# Fitting a helical minibinder to a bacterial response regulator

The site on this bacterial DNA-binding response regulator posed a problem of mixed chemistry. Its largely helical surface exposed leucines, a tyrosine and a proline close to charged and hydrogen-bonding side chains. A binder had to cover the nonpolar groups without cutting their polar neighbours off from water and leaving them unpaired.

Target sequence: MNKLRIKPRTIALMDSHPLTLSGLSYLVKSIDTTCDIRMEETSLGRIAEGLMYQSVDILITDLHGSQETVAAGQEILQRLSLQFPQLIIVVYTLCNDADKLKKLLKFGNISLIARGESPVITDDLFRHALARKKVLSPLICCALAEPTEKNHRARLRLTQSEDEIIKYLLNGMSLSQIAELKNLSIKTVSAHKCNVMRKLHITTDAELFLQLKSGM

Starting minibinder, 66 residues: DDDDFDFDFDDEEFKAAKRLLKAVIYMALEFSAMEDTPETREIEKVLKRAMKALRKILDRYERRRR

Backbone model:
Amino acid sequence: MNKLRIKPRTIALMDSHPLTLSGLSYLVKSIDTTCDIRMEETSLGRIAEGLMYQSVDILITDLHGSQETVAAGQEILQRLSLQFPQLIIVVYTLCNDADKLKKLLKFGNISLIARGESPVITDDLFRHALARKKVLSPLICCALAEPTEKNHRARLRLTQSEDEIIKYLLNGMSLSQIAELKNLSIKTVSAHKCNVMRKLHITTDAELFLQLKSGM
Amino acid sequence: DDDDFDFDFDDEEFKAAKRLLKAVIYMALEFSAMEDTPETREIEKVLKRAMKALRKILDRYERRRR
């Protein structure tokens, strides 16, 4: 009985950190020893150049390399996705910016794996990705879910006055100082603060500073 | 029984080497988030050497199974 000859997966790796490139190389080989790693680069621009001269089956990459901005890297990834529709792009990243990640998910050949996943989950996700299955890691699913999205939408519903009051509070001003600055009563300033806390589902000042500061 | 005993030891050594290599791989992947200091640079060198050495050990076991 002749077994089917399985063509080795050809792989390109991109990360700005050489240790990560080494780790990804060993990870890929530990999953499938026949994988052929054809490119290892520290920038997406150099990956894009290499793909003009040779094809690969799978690109494993961060959102940007050492020689491009985040925005430029995302533009290159989107261009590669459209230019090479058979290329599987696996983004392996620390990024948790839901808006950026949502834009990438609209492309059918882009998968997302979070660097913070446990070793067991990471291994499973890469096994699926190397089998040409689209993957989306659980941590990224959580980042796309409502806790950050709810806070973002609630902030968009703040009035201009409420937004200004919050900015002054984050700069360390007391309610009295804000009232003097805005020519408002302390009662009016406190009402704005309470309305913000209600809209954001926050019950303590510590929560308010923590959630709004962590957004920086 | 000697055949069972030898096979079980070889199999366990192969499984242990595989687990060790995976552990070191994931330490290396996790380590990329660390700040660049003399201490972390030394750990990076050790992790790279460990991955290489463990890969060589596994290659010898895999050749014996071919």
């Amino acid at each position: 009985m002749n077994k089917l000859r399985i063509k080795p997966r050809t792989i390109a790796l991109m990360d700005s950190h050489p240790l990560t490139l080494s780790g990804l190389s060993y990870l890929v080989k530990s999953i499938d020893t026949t994988c052929d790693i054809r490119m290892e680069e520290t920038s997406l621009g150099r990956i894009a150049e290499g793909l003009m001269y040779q094809s690969v089956d799978i690109l494993i990459t961060d959102l940007h390399g050492s020689q491009e901005t985040v925005a430029a890297g995302q533009e290159i990834l989107q261009r590669l996705s459209l230019q090479f529709p058979q290329l599987i792009i696996v983004v392996y990243t620390l990024c948790n910016d839901a808006d950026k990640l949502k834009k990438l998910l609209k492309f059918g050949n882009i998968s997302l794996i979070a660097r913070g996943e446990s070793p067991v989950i990471t291994d499973d996700l890469f096994r699926h990705a190397l089998a040409r299955k689209k993957v989306l890691s659980p941590l990224i699913c959580c980042a796309l879910a409502e806790p950050t999205e709810k806070n973002h939408r609630a902030r968009l519903r703040l009035t201009q006055s409420e937004d200004e009051i919050i900015k002054y509070l984050l700069n360390g001003m007391s309610l009295s100082q804000i009232a003097e600055l805005k020519n408002l009563s302390i009662k009016t300033v406190s009402a704005h603060k309470c309305n913000v806390m209600r809209k954001l589902h926050i019950t303590t000042d510590a929560e308010l500073f923590l959630q709004l500061k962590s957004g920086m | 029984d000697d055949d069972d005993f030898d096979f079980d030891f070889d199999d366990e050594e192969f499984k242990a080497a595989k687990r060790l290599l995976k552990a070191v791989i994931y330490m290396a992947l996790e380590f990329s988030a660390m700040e660049d200091t003399p201490e972390t640079r030394e750990i990076e060198k050790v992790l790279k050497r460990a991955m290489k050495a463990l890969r060589k050990i596994l290659d010898r076991y895999e050749r014996r199974r071919r």

All structures and binding outcomes here were computational estimates, and none was measured.

Binder helix 1 made most of the starting interface. Its I25 lay against target Y26 and L27, its L29 covered the area around target G23, and its K22 formed a salt bridge with target D123. Helix 2 added contacts through E44, K48, M51 and R55. Both chains had a Y26, so target residues are always labelled as such, and all others belong to the binder. Each step was made on the baseline, the best design up to that point.

## Step 1: A28K/E44D/K48S/M51R

With A28K/E44D/K48S/M51R, the modelled interaction became much weaker. A28, E44 and K48 had surrounded target L19, while M51 lay across target S22, G23 and Y26. The variant could not be placed reliably, so its contacts were unknown. Putting lysine and arginine against largely nonpolar surface plausibly cost them water without offering an opposite charge, although no change was tested alone.

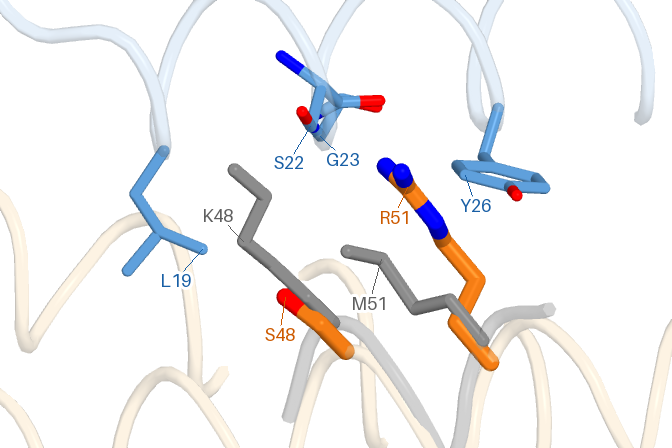
M51R and K48S are overlaid on the earlier pose near target L19, S22, G23 and Y26, with old side chains gray, new ones orange and target residues blue. These views use one predicted model apiece and draw its polar contacts as dashes; some don't hold up in repeat predictions, and the text doesn't count them.

## Step 2: S32A/E44Y/M51F

The modelled interface deteriorated sharply after S32A/E44Y/M51F, and no dependable binding geometry emerged. Alanine removed the hydroxyl through which S32 had hydrogen-bonded to target T20 and R115. The other changes replaced flexible chains with rigid rings near target L19 and G23. Crowding by those rings was one possible cause, but the effects could not be separated.

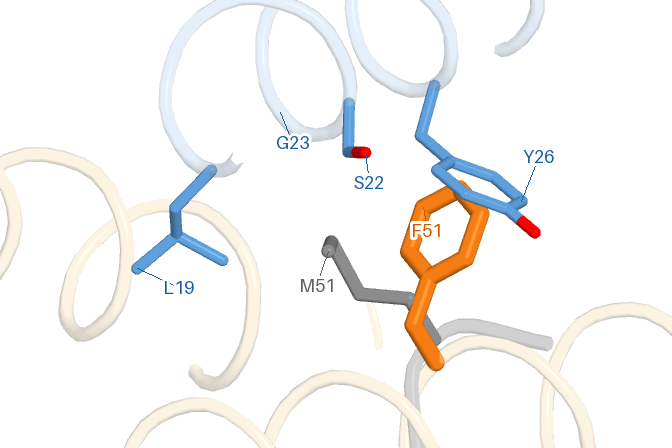
M51F is superimposed on the earlier pose beside target L19, S22, G23 and Y26.

## Step 3: S32A/A33L/R63A

S32A/A33L/R63A strengthened the modelled interaction and became the baseline. A32 gave up the serine's hydrogen bonds and settled against target H17, L19 and T20. Where A33 had only grazed target L94, L33 rested on both that leucine and target R115. The backbone of L29 also gained a hydrogen bond to target R115, while position 63 stayed clear of the interface.

Closer nonpolar packing, with a backbone partner for the arginine, may have outweighed the lost hydroxyl. The result also showed that S32A could be accommodated, pointing suspicion in step 2 toward the aromatic changes.

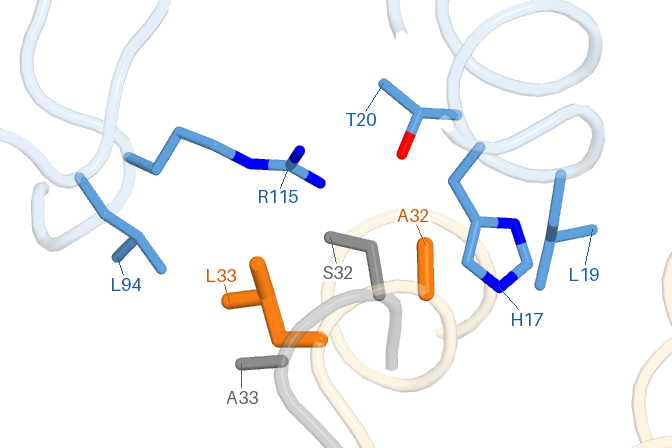
S32A and A33L are shown with target H17, L19, T20, L94 and R115.

## Step 4: I25A/E30Q

I25A/E30Q left the modelled interaction far weaker than the new baseline. A25 still touched target Y26 and L27, as well as target G23, and neither E30 nor Q30 had a lasting contact. L21 even gained packing against target Y26, as did K22 against target S30 and D123. Alanine offers less surface to bury than isoleucine, but the contacts did not explain so large a loss.

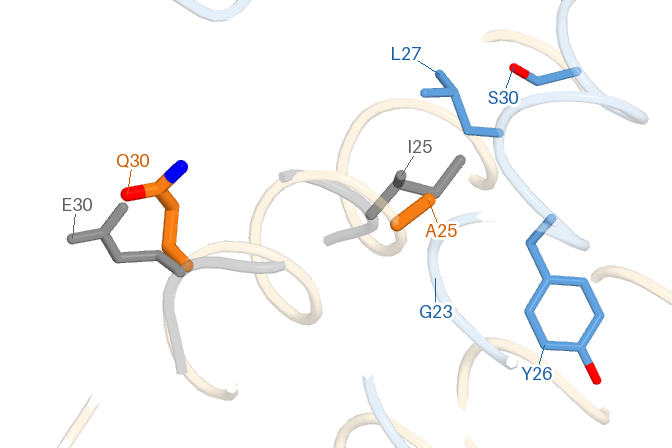
I25A and E30Q appear with target G23, Y26, L27 and S30.

## Step 5: I25M/Y26N/K52R/E62S

A large deterioration of the modelled interface followed I25M/Y26N/K52R/E62S, leaving the binder's placement uncertain. Binder Y26 had spanned target L27, P119, T122 and D123, with I25 packed next to it, whereas K52 and E62 were marginal. A short, polar asparagine probably covered the tyrosine's patch poorly, though the other changes could have contributed.

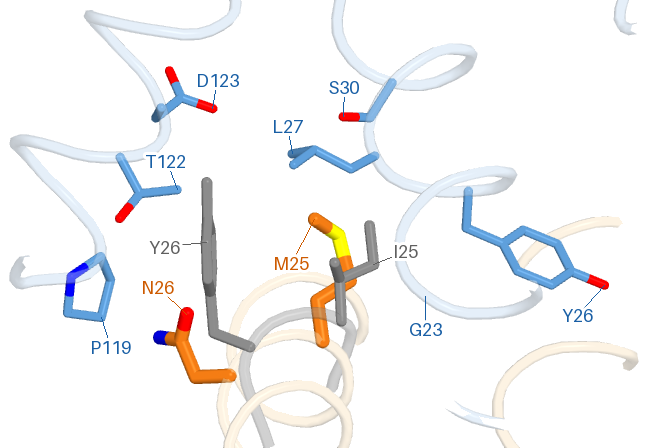
I25M and Y26N are laid onto the earlier pose among target G23, Y26, L27, S30, P119, T122 and D123.

## Step 6: Y26R/M51R

The modelled interaction weakened greatly with Y26R/M51R. No trustworthy complex was predicted. Binder Y26 had covered the patch around target L27 and P119, and M51 the one around target G23, so both changes brought charge to nonpolar surface. Target D123 was a possible partner for R26, but any such attraction was apparently insufficient.

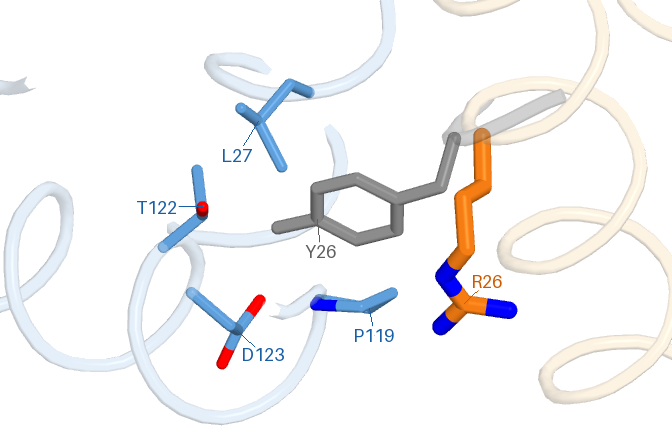
Y26R is placed on the earlier pose beside target L27, P119, T122 and D123.

## Step 7: L33F/K52R

Under L33F/K52R, the modelled interface deteriorated. F33 kept the leucine's partners, target L94 and R115, and R52 only brushed target Y26, as the lysine had. However, A32 lost its packing against target H17, L19 and T20. The larger ring may have preserved its own contacts by lifting its neighbour off the surface.

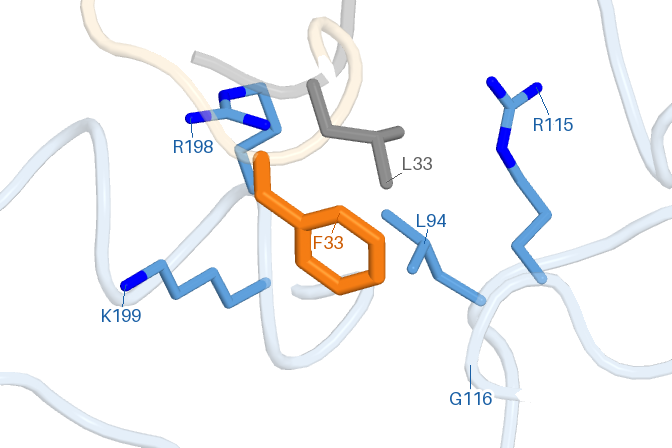
L33F is shown near target L94, R115, G116, R198 and K199, with the old binder laid onto the new pose.

## Step 8: I25V/A32N/L33V

I25V/A32N/L33V made the modelled interaction much weaker. V25 kept the isoleucine's partners, and N32 formed hydrogen bonds with target D15, D62 and R115, plus a backbone bond to target T20. Meanwhile, V33 scarcely reached target L94, and L29 lost both its packing against target T20 and its backbone bond to target R115. New hydrogen bonds largely replace bonds to water, and here they apparently failed to repay the disturbed packing.

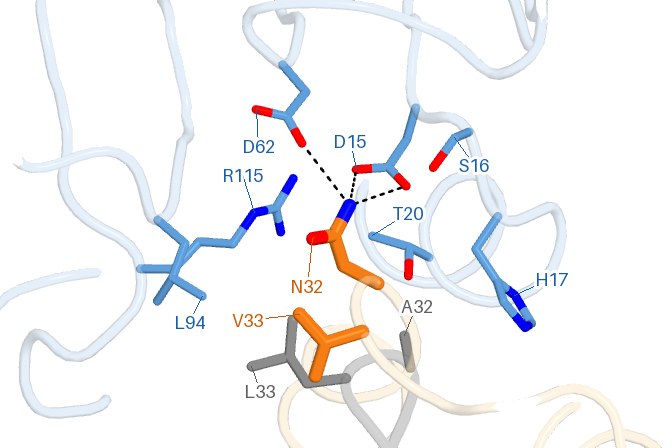
A32N and L33V are drawn with target D15, S16, H17, T20, D62, L94 and R115.

## Step 9: Y26H/A28I/K48R

The modelled interface deteriorated severely with Y26H/A28I/K48R. H26 hydrogen-bonded to target D123 but no longer reached target L27. I28 and R48 both lay against target L19, and R48 bonded to target S22. Elsewhere, A32 lost target H17 and M51 lost target G23. A branched residue at 28 may have wedged the surfaces apart, while the more polar ring at 26 may have suited its patch less well.

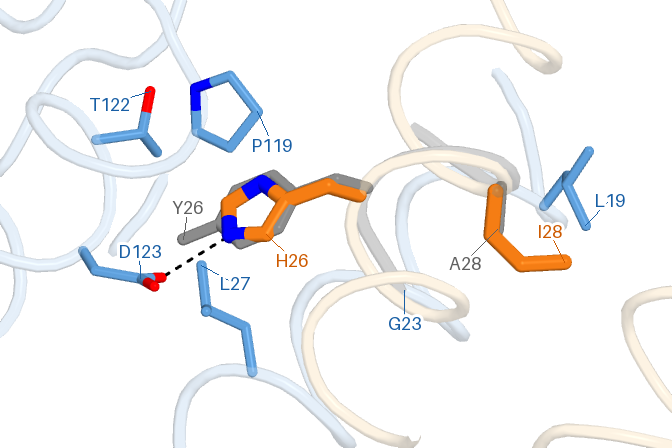
Y26H and A28I appear beside target L19, G23, L27, P119, T122 and D123.

## Step 10: L29V/M51E

L29V/M51E produced a far weaker modelled interaction, with no reliable bound arrangement. L29 had reached target T20, G23 and L24, and M51 had covered the same glycine from the other helix. Glycine leaves a hollow on a helix surface that longer nonpolar chains can fill. Valine may have been too short for that role, glutamate too polar, or both.

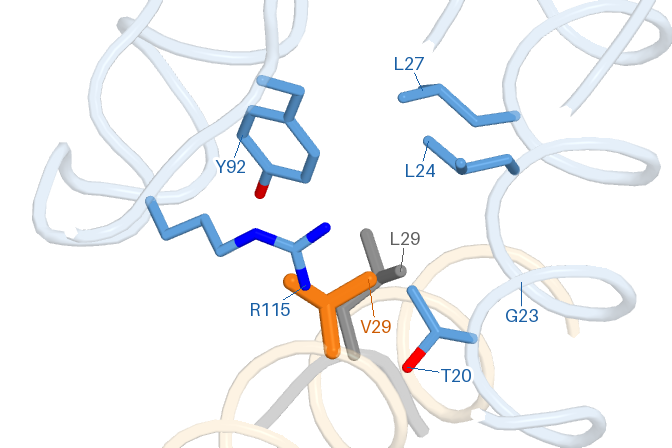
L29V is shown with target T20, G23, L24, L27, Y92 and R115.

## Step 11: K18R/E35P/E44G/E62R

The modelled interface improved with K18R/E35P/E44G/E62R, and all four changes entered the baseline. E44 had hydrogen-bonded to target H17 and leaned on target L19, whereas G44 barely met the leucine. Positions 18 and 35 had no persistent contacts before or after, and position 62 still only skimmed target T33. R55 gained packing against target K29.

These contacts did not readily explain the gain. Removing three glutamates may have altered the electrostatics favourably, or proline and glycine may have adjusted the backbone around the loop.

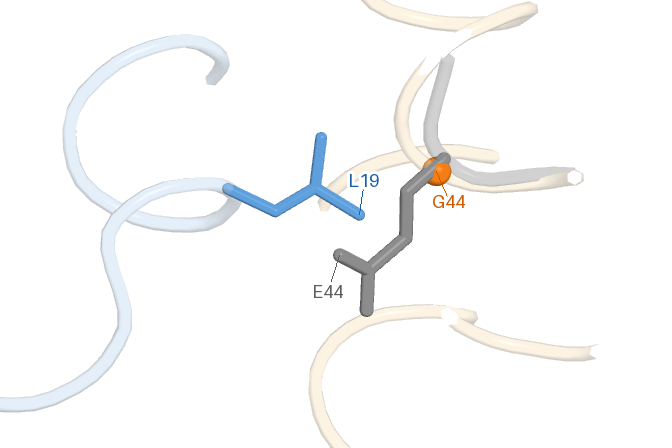
E44G is shown beside target L19, with the old binder superimposed on the new pose.

## Step 12: Y26F/L33A/R55S

After Y26F/L33A/R55S, the modelled interaction was essentially unchanged, and the baseline was kept. F26 retained the tyrosine's packing without its hydrogen bond to the backbone of target D123, suggesting that the hydroxyl was dispensable. A33 lost target L94 and R115, A32 lost target T20, and S55 kept target Y26 but lost target K29. R62 gained packing against target T33. Either that compensated or the lost contacts mattered little, which cautioned against crediting step 3 to L33 alone.

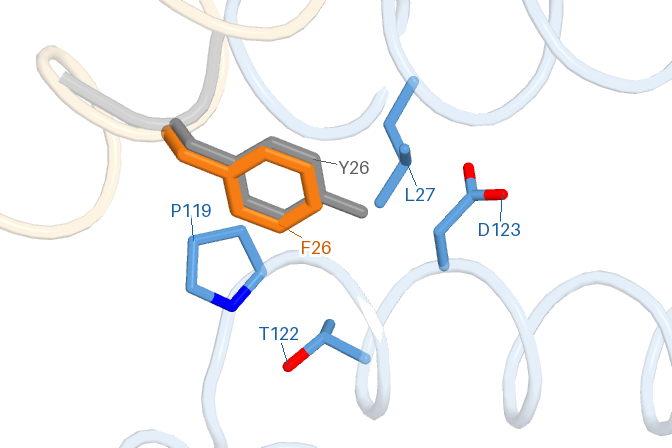
Y26F is drawn against target L27, P119, T122 and D123.

## Step 13: Y26L/K48V

The modelled interface held about level with Y26L/K48V, which was not carried forward. L26 stayed against target P119 and T122 but lost target L27 and D123, while K22 gained packing against that aspartate. V48 only grazed target L19 and S22, where K48 had rested on the serine. Together with step 12, this suggested that nonpolar bulk mattered more at 26 than aromaticity.

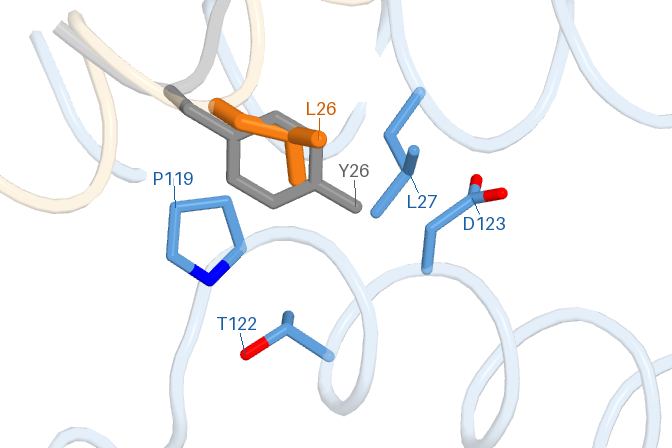
Y26L appears with target L27, P119, T122 and D123.

## Step 14: F31V/R55W

F31V/R55W gave a stronger modelled interaction and became the baseline. W55 kept the arginine's contacts with target Y26 and K29 and extended to target S30. V31 sat against target L19, which the larger phenylalanine had hardly touched, although L29 lost target L24. The broad indole plausibly covered the target's tyrosine and lysine stem better, but the valine's fit could equally have contributed.

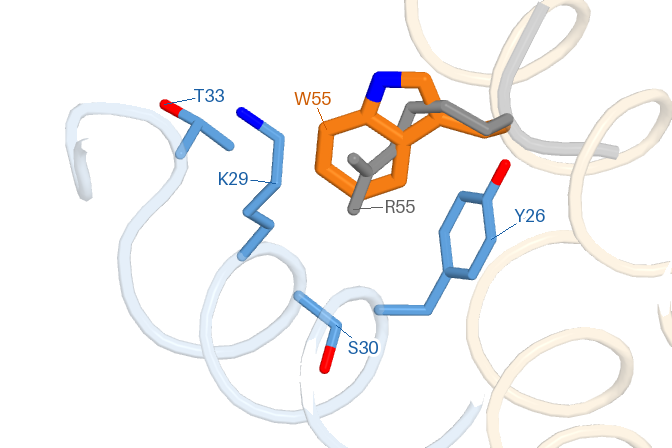
R55W is shown beside target Y26, K29, S30 and T33.

## Step 15: F5V/I25A/L58I

Little changed in the modelled interaction with F5V/I25A/L58I, so the baseline stood. A25 kept target Y26 and L27 but lost target G23, and W55 lost target S30. Position 5 remained outside the interface, and I58 just reached target T33. R18 gained packing against that threonine and hydrogen bonds to the backbones of target S30 and I31. These may have offset the smaller side chain at 25, an option that step 4, made before K18R, did not have.

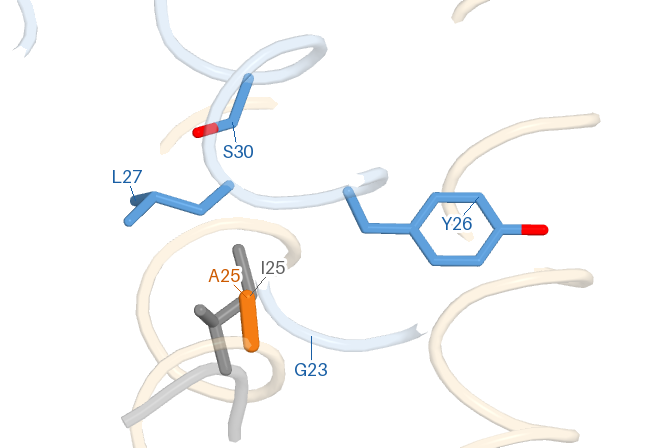
I25A is drawn with target G23, Y26, L27 and S30.

## Step 16: D4R/R19E/E30Q

D4R/R19E/E30Q left the modelled interface about as it was and was not adopted. Neither charge reversal involved a lasting target contact, and Q30 only brushed target R115. Binder Y26 lost target L27, and K22 came near the like-charged target R127, without an evident net cost. Both changes from step 4 had now been tolerated in other combinations, suggesting that the earlier loss depended on their pairing or on the surrounding sequence.

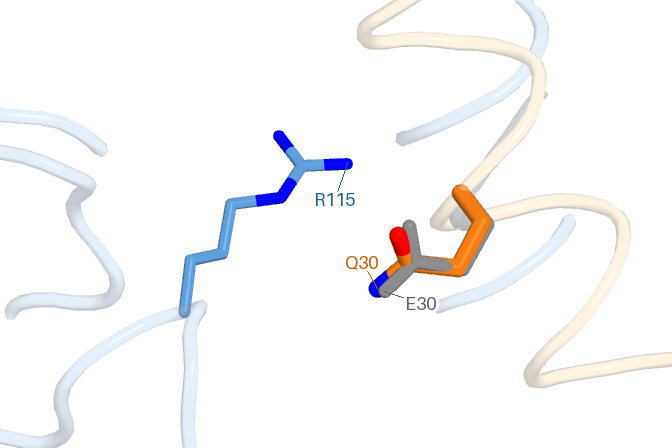
E30Q is shown near target R115.

## The final design

The best design came from step 14, and its modelled interaction was far stronger than that of the start, with a confidently predicted interface. It carried K18R/F31V/S32A/A33L/E35P/E44G/R55W/E62R/R63A.

Final sequence: DDDDFDFDFDDEEFKAARRLLKAVIYMALEVALMPDTPETREIGKVLKRAMKALWKILDRYRARRR

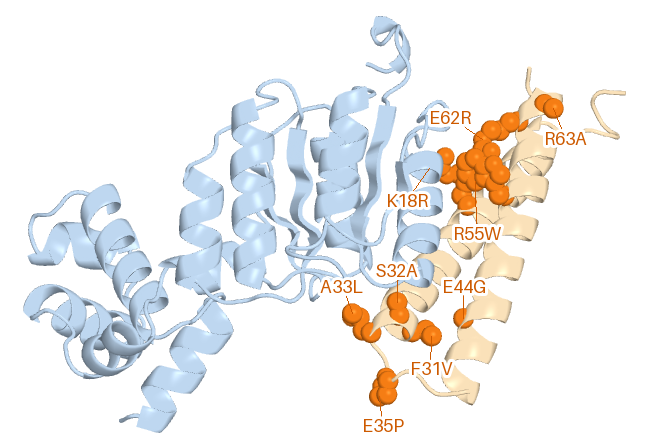
The whole final complex shows the target in pale blue and the binder in pale orange, with side chains that differ from the start as orange spheres.

## What this target wants from a binder

The predictions favoured a closely fitted nonpolar face, although the preferences at single positions were inferred from grouped changes. I25, L29 and M51 covered the surface around target G23, with alanine at 25 tolerated in only one of two settings. Position 26 suited a sizeable hydrophobic residue against target P119 and T122, whether tyrosine, phenylalanine or leucine. Small side chains at 28 and 32, joined by V31, fitted around target L19. Toward the edges, the favoured design placed L33 against target L94 and R115, W55 over target Y26, K29 and S30, and K22 in a salt bridge with target D123, though K22 itself was never varied.

The predictions disfavoured combinations with polar or charged residues at 26, larger residues at 28 or 32, valine at 29, or phenylalanine at 33. Every variant that replaced M51 also lost a reliable binding geometry. Overall, they favoured preserving the central packing over adding hydrogen bonds at its expense.